Reshaping a nanobody interface against a PAS domain protein

The target is a PAS domain-containing protein from the Patescibacteria group: MAEDTHHEHLIKELTQLLEPVLTGSPQAVYLYLDDTHKACNQKFADLIGYTSPEEWVANENPIDDVDEEDQERTVKAYMNASTNLKASEEKINLVKKDGEKISVEVIFVPLSYRNEIFVLHFIERR

The starting binder is a nanobody, numbered sequentially along its chain: QVQLQESGGGLVQPGGSLRLSCAASGTTIENGHLGWYRQAPGKERELVASIFSHDLTYYAESVEGRFTISRDNVKNTLYLQMNSLKPEDTAMYYCRDHPRGSWGQGTQVTVSS

The two are predicted to dock like this:
Amino acid sequence: MAEDTHHEHLIKELTQLLEPVLTGSPQAVYLYLDDTHKACNQKFADLIGYTSPEEWVANENPIDDVDEEDQERTVKAYMNASTNLKASEEKINLVKKDGEKISVEVIFVPLSYRNEIFVLHFIERR
Amino acid sequence: QVQLQESGGGLVQPGGSLRLSCAASGTTIENGHLGWYRQAPGKERELVASIFSHDLTYYAESVEGRFTISRDNVKNTLYLQMNSLKPEDTAMYYCRDHPRGSWGQGTQVTVSS
Repeated sequence: MAEDTHHEHLIKELTQLLEPVLTGSPQAVYLYLDDTHKACNQKFADLIGYTSPEEWVANENPIDDVDEEDQERTVKAYMNASTNLKASEEKINLVKKDGEKISVEVIFVPLSYRNEIFVLHFIERR
Repeated sequence: QVQLQESGGGLVQPGGSLRLSCAASGTTIENGHLGWYRQAPGKERELVASIFSHDLTYYAESVEGRFTISRDNVKNTLYLQMNSLKPEDTAMYYCRDHPRGSWGQGTQVTVSS
């Protein structure tokens, strides 16, 4: 599909531009355009129990990585960041692949790239 | 090929109601991130409402409490129920399938006394 190819191109380009952040950050980091166009570093994959970033990217329902009680607040934080272009912070629980809940602090950082808004997430275990 | 077709717009008096529809083909809207946007003349397109997996919703502050986004997975159709309409709601309304970046052609809503 032409639309899928465009977003696929954008996520690849931005991931390459942000490679120093993804590989150099001591934090878990992920970049999100939508459920099927996203990227993360290995630290994030490790944090939530995935073998690799590619395995996490293949999951088209990443909201399920957020504890059910925190899903609405997480979506609201994401939408506020992407809509208002303002960074924010939330304390939420994530659910690892094996079902273990972990407490984290997430910083939502919106960025504009080629007329699309991406949100970069920096995650610290609490 | 993803195609989105909006309908349900029209001319309405302040305080009135409209229900917009967005029929989707070429994709399933069951669990996707979908949204309604609007664009008034001379302004940038702005988000009105979004719906996500598990029917999690988000509303722009200007419409919260007055508009309701929903979807019907059987009809593969996204809806926007608009109540208590104000002249400020006058705009072309578009639906969007976020994962594919697809936009519909729009439906005009005009609120005027």

The site is largely helical. From the binder's CDR2, Phe52 rests against target Val75 and Met79, Leu56 lies along Gln71 and Glu72, and His54 hydrogen-bonds to Asp64. Binder Tyr58 covers target Lys76 and Met79 and hydrogen-bonds to Asn80. Framework Leu47 also meets target Met79, while CDR3 Arg96 forms a salt bridge with target Glu116.

All structures and binding effects here are computed rather than measured. Each round modifies the best design so far, called the parent.

Round 1 tests S50W+G101Q, for which we'd expect weaker binding than the parent's. Both original residues only graze the target. In CDR2, Trp50 now presses against target Met79, while in CDR3, Gln101 hydrogen-bonds to target Ser112 and meets Asn115 and Ile117. The binder docks differently, however, so these contacts are not simply additions to the old interface.

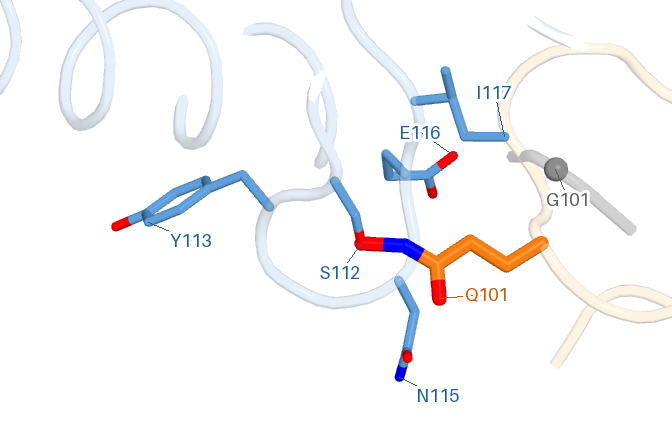
G101Q near target Ser112, Asn115 and Ile117, with the old binder laid onto the new pose (old side chain gray, new orange, target residues blue). In every panel, a dashed line is a polar contact in that particular model; the description keeps to bonds found in a majority of the models.

In round 2, F52Y+L56Q loses heavily on predicted affinity. No reliable binding arrangement emerges. Both substitutions add polarity, plausibly a poor match for target Val75, Met79 and the hydrocarbon stems of Gln71 and Glu72.

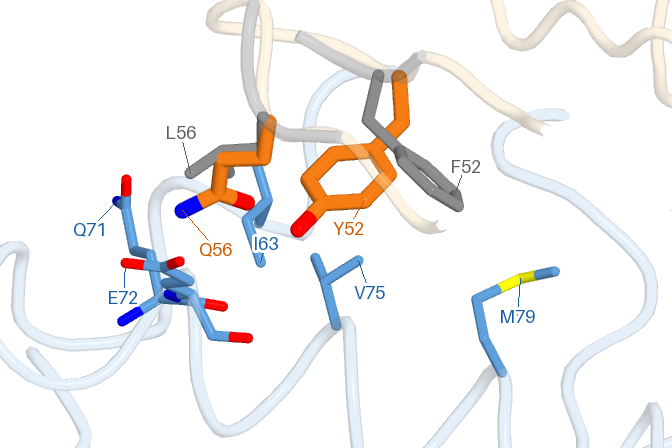
F52Y+L56Q laid onto the parent's pose, near target Gln71, Glu72, Val75 and Met79.

Round 3 brings H54D+R96K, which seems highly unfavorable to modelled binding. The complex is too uncertain to inspect. Aspartate would put a negative charge beside target Asp64, where histidine made a hydrogen bond, and lysine offers target Glu116 less reach than arginine. Either could contribute.

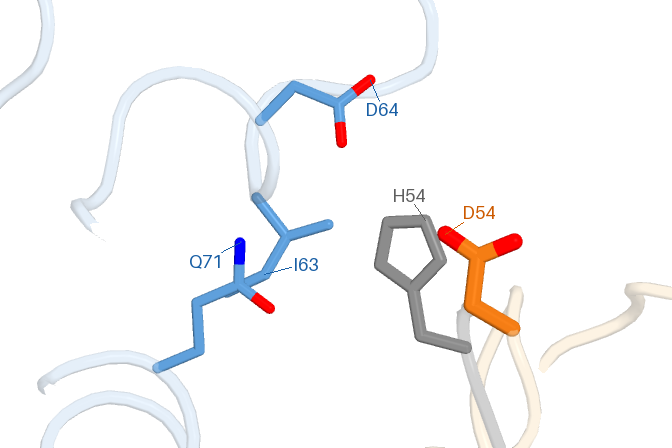
H54D beside target Ile63, Asp64 and Gln71.

For F52Y+Y58F, in round 4, we'd expect binding to weaken. The binder adopts another orientation: Tyr52 leaves target Val75 and Met79 for Ile63 and a hydrogen bond to Asp35, and Phe58 moves to target Glu72 and Val75. Moving a hydroxyl from one ring to the other probably mismatches them with their original surroundings.

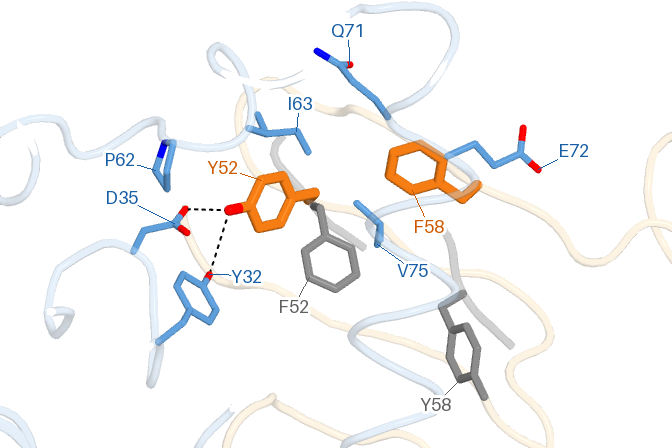
F52Y+Y58F with target Asp35, Ile63, Glu72 and Val75.

In round 5, F52H+P99I loses to the parent on predicted affinity. His52 keeps the contacts with target Val75 and Met79. In CDR3, where proline only brushed the surface, Ile99 meets target Asp34 and makes a backbone hydrogen bond to His7. The contacts alone do not explain the loss, though a smaller, more polar ring at 52 may cover the hydrophobic patch less well.

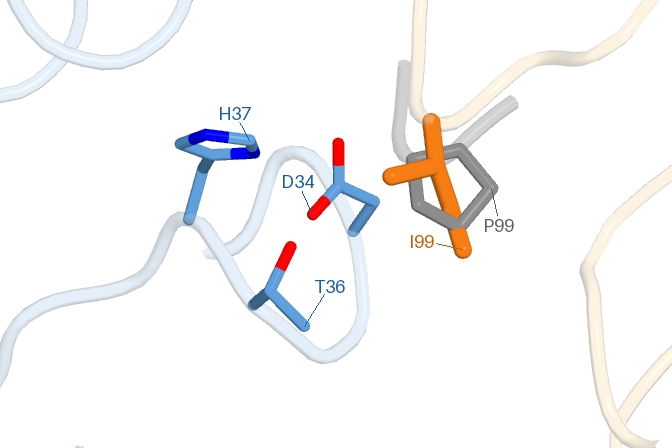
P99I near target Asp34, Thr36 and His37.

Round 6 introduces Y58D+G101S, which appears very damaging to computed binding. Its placement on the target is unresolved. Binder Gly101 had little contact to lose, so the likelier cause is replacing the broad Tyr58 ring over target Lys76 and Met79 with a short, charged group.

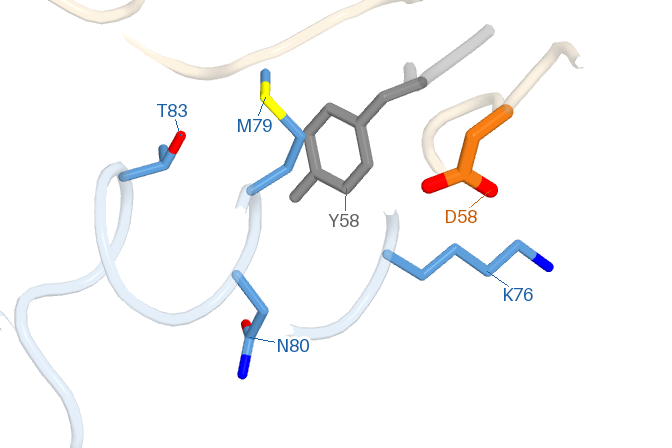
Y58D near target Lys76, Met79 and Asn80.

With G26H+R96Q, in round 7, we'd expect weaker binding than the parent's. Position 26 in CDR1 makes no lasting contact either way, and neutral Gln96 gives up the salt bridge to target Glu116. The binder shifts, moving its Leu56 from target Glu72 to Ile63 and bringing its own Glu64 near target Glu72, a possible source of repulsion.

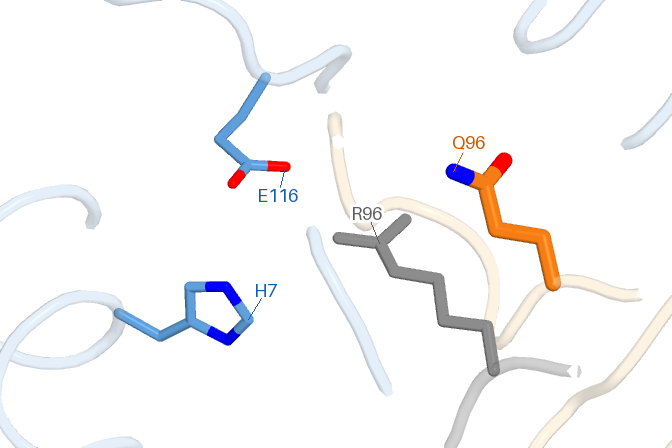
R96Q with target His7 and Glu116.

In round 8, F52R+Y58F falls far behind on predicted affinity. No dependable complex forms in the model. Arginine would bring a charge onto nonpolar target Val75 and Met79, while phenylalanine cannot keep the hydrogen bond to target Asn80.

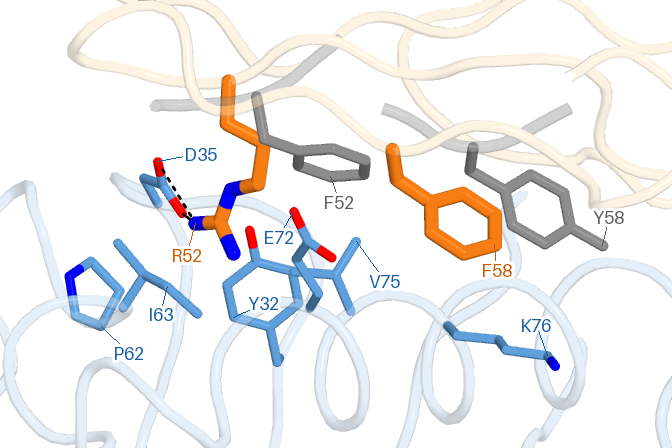
F52R+Y58F with target Ile63, Glu72, Val75 and Lys76.

Round 9 tests S53R+Y58M, which seems strongly unfavorable to predicted binding. The docking is uncertain. In the parent, CDR2 Ser53 just skims target Asn61 and Ile63, whereas Tyr58 makes substantial contact. Methionine lacks both its ring and its hydroxyl, so this result says little about arginine at 53 alone.

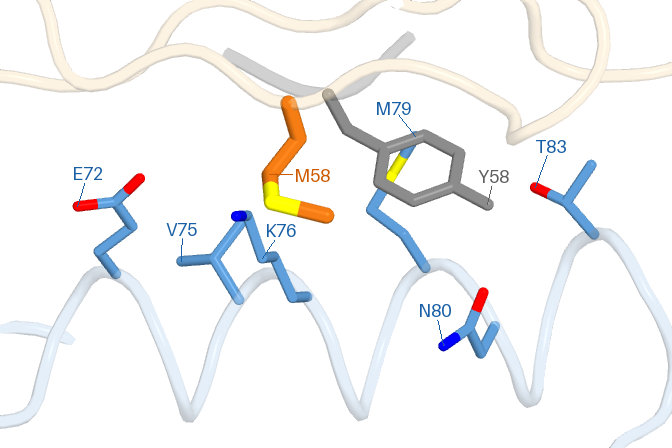
Y58M near target Lys76, Met79, Asn80 and Thr83.

For L56S+Y58F, in round 10, we'd expect much weaker binding. The model offers no trustworthy orientation. Serine is probably too short to lie along target Gln71 and Glu72 as leucine does, and position 58 again loses its hydroxyl.

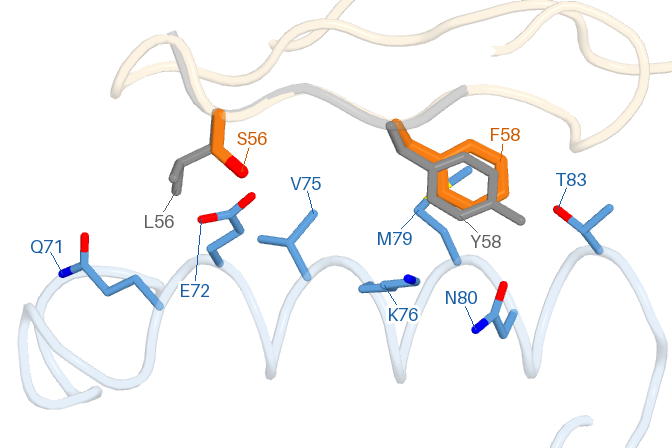
L56S+Y58F laid onto the parent's pose, near target Gln71, Glu72, Met79 and Asn80.

In round 11, P99S+G101Y wins on predicted affinity and becomes the parent. Ser99 makes no lasting contact, but Tyr101 lies against target His7 and Asp34 and hydrogen-bonds to Asp34, a site that glycine left essentially unused. A ring tipped with a hydrogen-bond donor suits these partners and probably explains the gain, although serine may help by freeing the loop. Binder Leu47 also reaches target Thr83. The salt bridge from binder Arg96 to target Glu116 disappears, suggesting that it is dispensable.

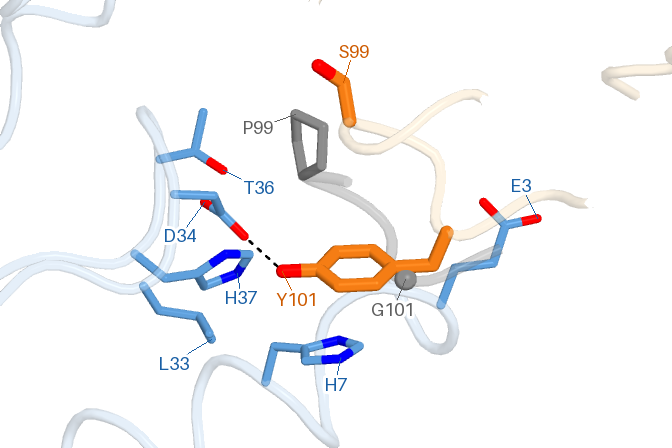
P99S+G101Y near target His7, Leu33, Asp34 and His37.

Round 12 applies L56V+Y58S, which appears highly unfavorable to computed binding. The interface cannot be placed with confidence. In the new parent, Leu56 also touches target Val75, and Tyr58 spans target Lys76, Met79 and Asn80 while hydrogen-bonding to Asn84. Both replacements are shorter, and serine's hydroxyl is unlikely to reach as far as tyrosine's.

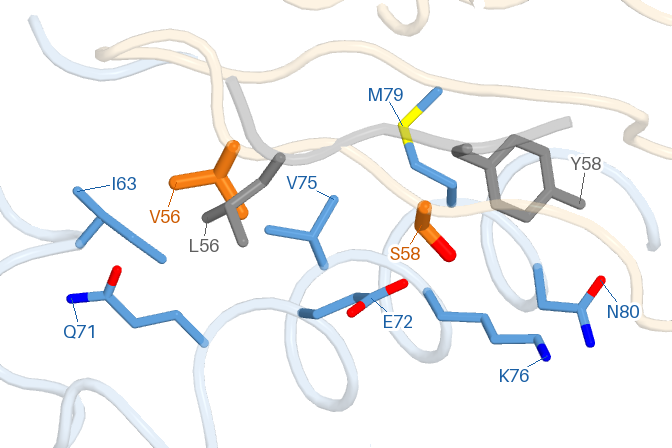
L56V+Y58S near target Gln71, Glu72, Val75, Lys76 and Asn80.

With F52W+Y58L, in round 13, we'd expect binding far weaker than the parent's. No convincing arrangement is found. Tryptophan keeps an aromatic ring for target Val75 and Met79, but leucine cannot hydrogen-bond to target Asn84. Earlier results point suspicion toward position 58.

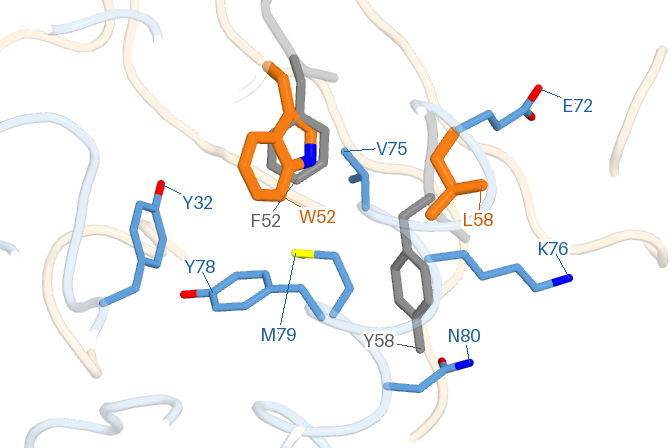
F52W+Y58L near target Val75, Lys76, Tyr78, Met79 and Asn80.

In round 14, T57W+Y58F loses by a wide margin on predicted affinity. The bound geometry is again unclear. CDR2 Thr57 has no persistent target contact to lose, so the missing hydroxyl at 58 may matter, though the bulky tryptophan could also disturb the loop.

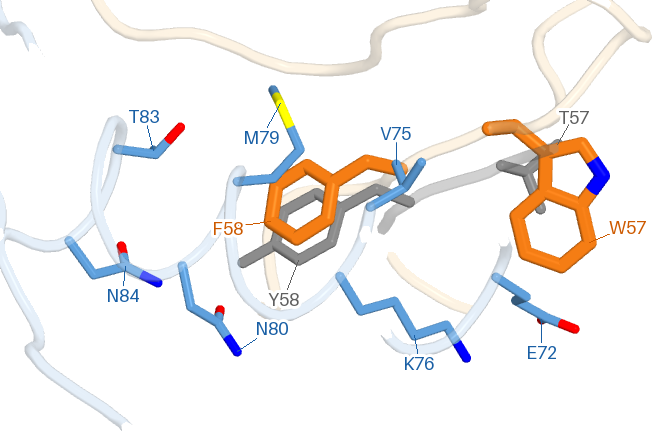
T57W+Y58F near target Lys76, Met79, Asn80 and Asn84.

Round 15 combines F52W+S53R, which seems favorable to modelled binding and is carried forward. Trp52 retains target Val75 and Met79 and extends its larger ring to Tyr78. Where serine merely grazed target Ile63, Arg53 runs along it, hydrogen-bonds to Asn61 and forms a salt bridge with Asp64. Their separate contributions are unknown. Each appeared earlier in a poor variant lacking binder Tyr58, which strengthens the inference that losing this tyrosine caused those setbacks.

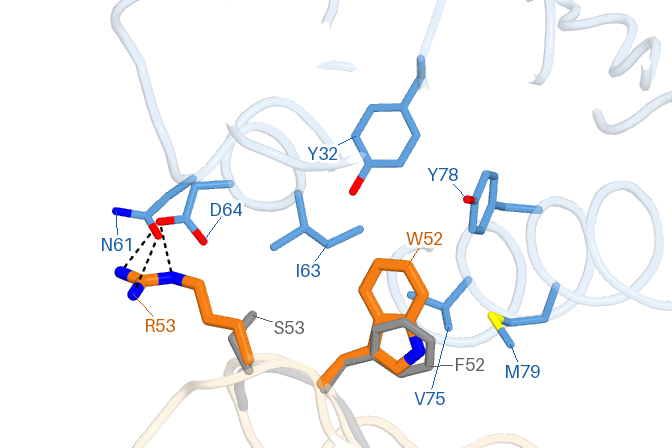
F52W+S53R with target Asn61, Ile63, Asp64, Val75, Tyr78 and Met79.

For H33N+H98R, in round 16, we'd expect stronger binding than the parent's, and both substitutions are kept. In CDR1, Asn33 gives up histidine's faint contact with target Met79. In CDR3, Arg98 reaches that methionine where histidine made no steady contact, perhaps using its long hydrocarbon stem. Binder Leu47 also settles against target Met79. Better enclosure of this residue may explain the gain, but neither substitution is tested alone.

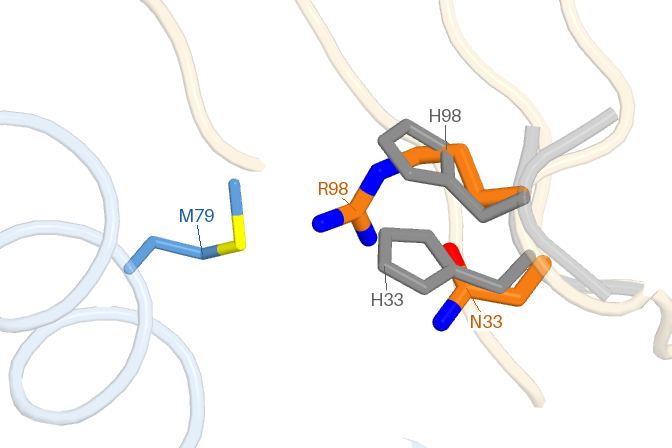
H33N+H98R around target Met79.

The best design carries H33N+F52W+S53R+H98R+P99S+G101Y. It has a confidently modelled interface and is predicted to bind far better than the starting nanobody: QVQLQESGGGLVQPGGSLRLSCAASGTTIENGNLGWYRQAPGKERELVASIWRHDLTYYAESVEGRFTISRDNVKNTLYLQMNSLKPEDTAMYYCRDRSRYSWGQGTQVTVSS

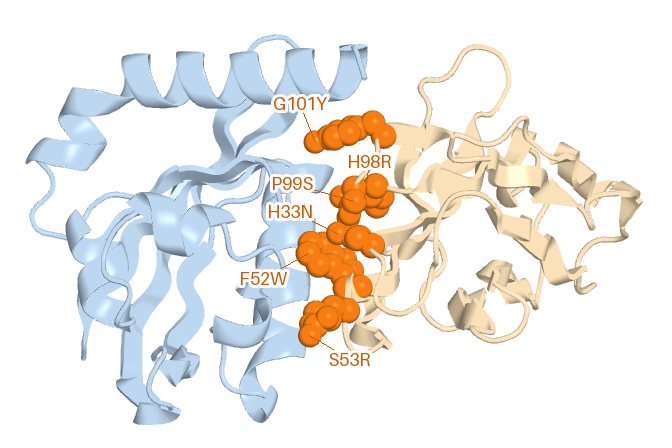
The whole final complex, with the target pale blue, the binder pale orange and side chains that differ from the start as orange spheres.

The predictions favor a binder that surrounds target Met79, here with Leu47, Trp52, Tyr58 and Arg98. Position 52 suits a large, mostly nonpolar aromatic over target Val75, Tyr78 and Met79. Position 58 appears to need tyrosine, with its ring against the helix and its hydroxyl available to target Asn80 and Asn84. Every variant replacing it fares worse, although each also carries a second substitution. Leucine at 56 covers target Gln71, Glu72 and Val75.

Around this core, the models favor partners for two target aspartates: binder Arg53 and His54 for Asp64, and binder Tyr101 for Asp34 and nearby His7. They argue against negative charge at 54, shorter or polar side chains at 56, and tyrosine, histidine or arginine at 52. New contacts that come with a displaced binder also fare poorly, whereas those added around the existing CDR2 contacts accompany each predicted gain.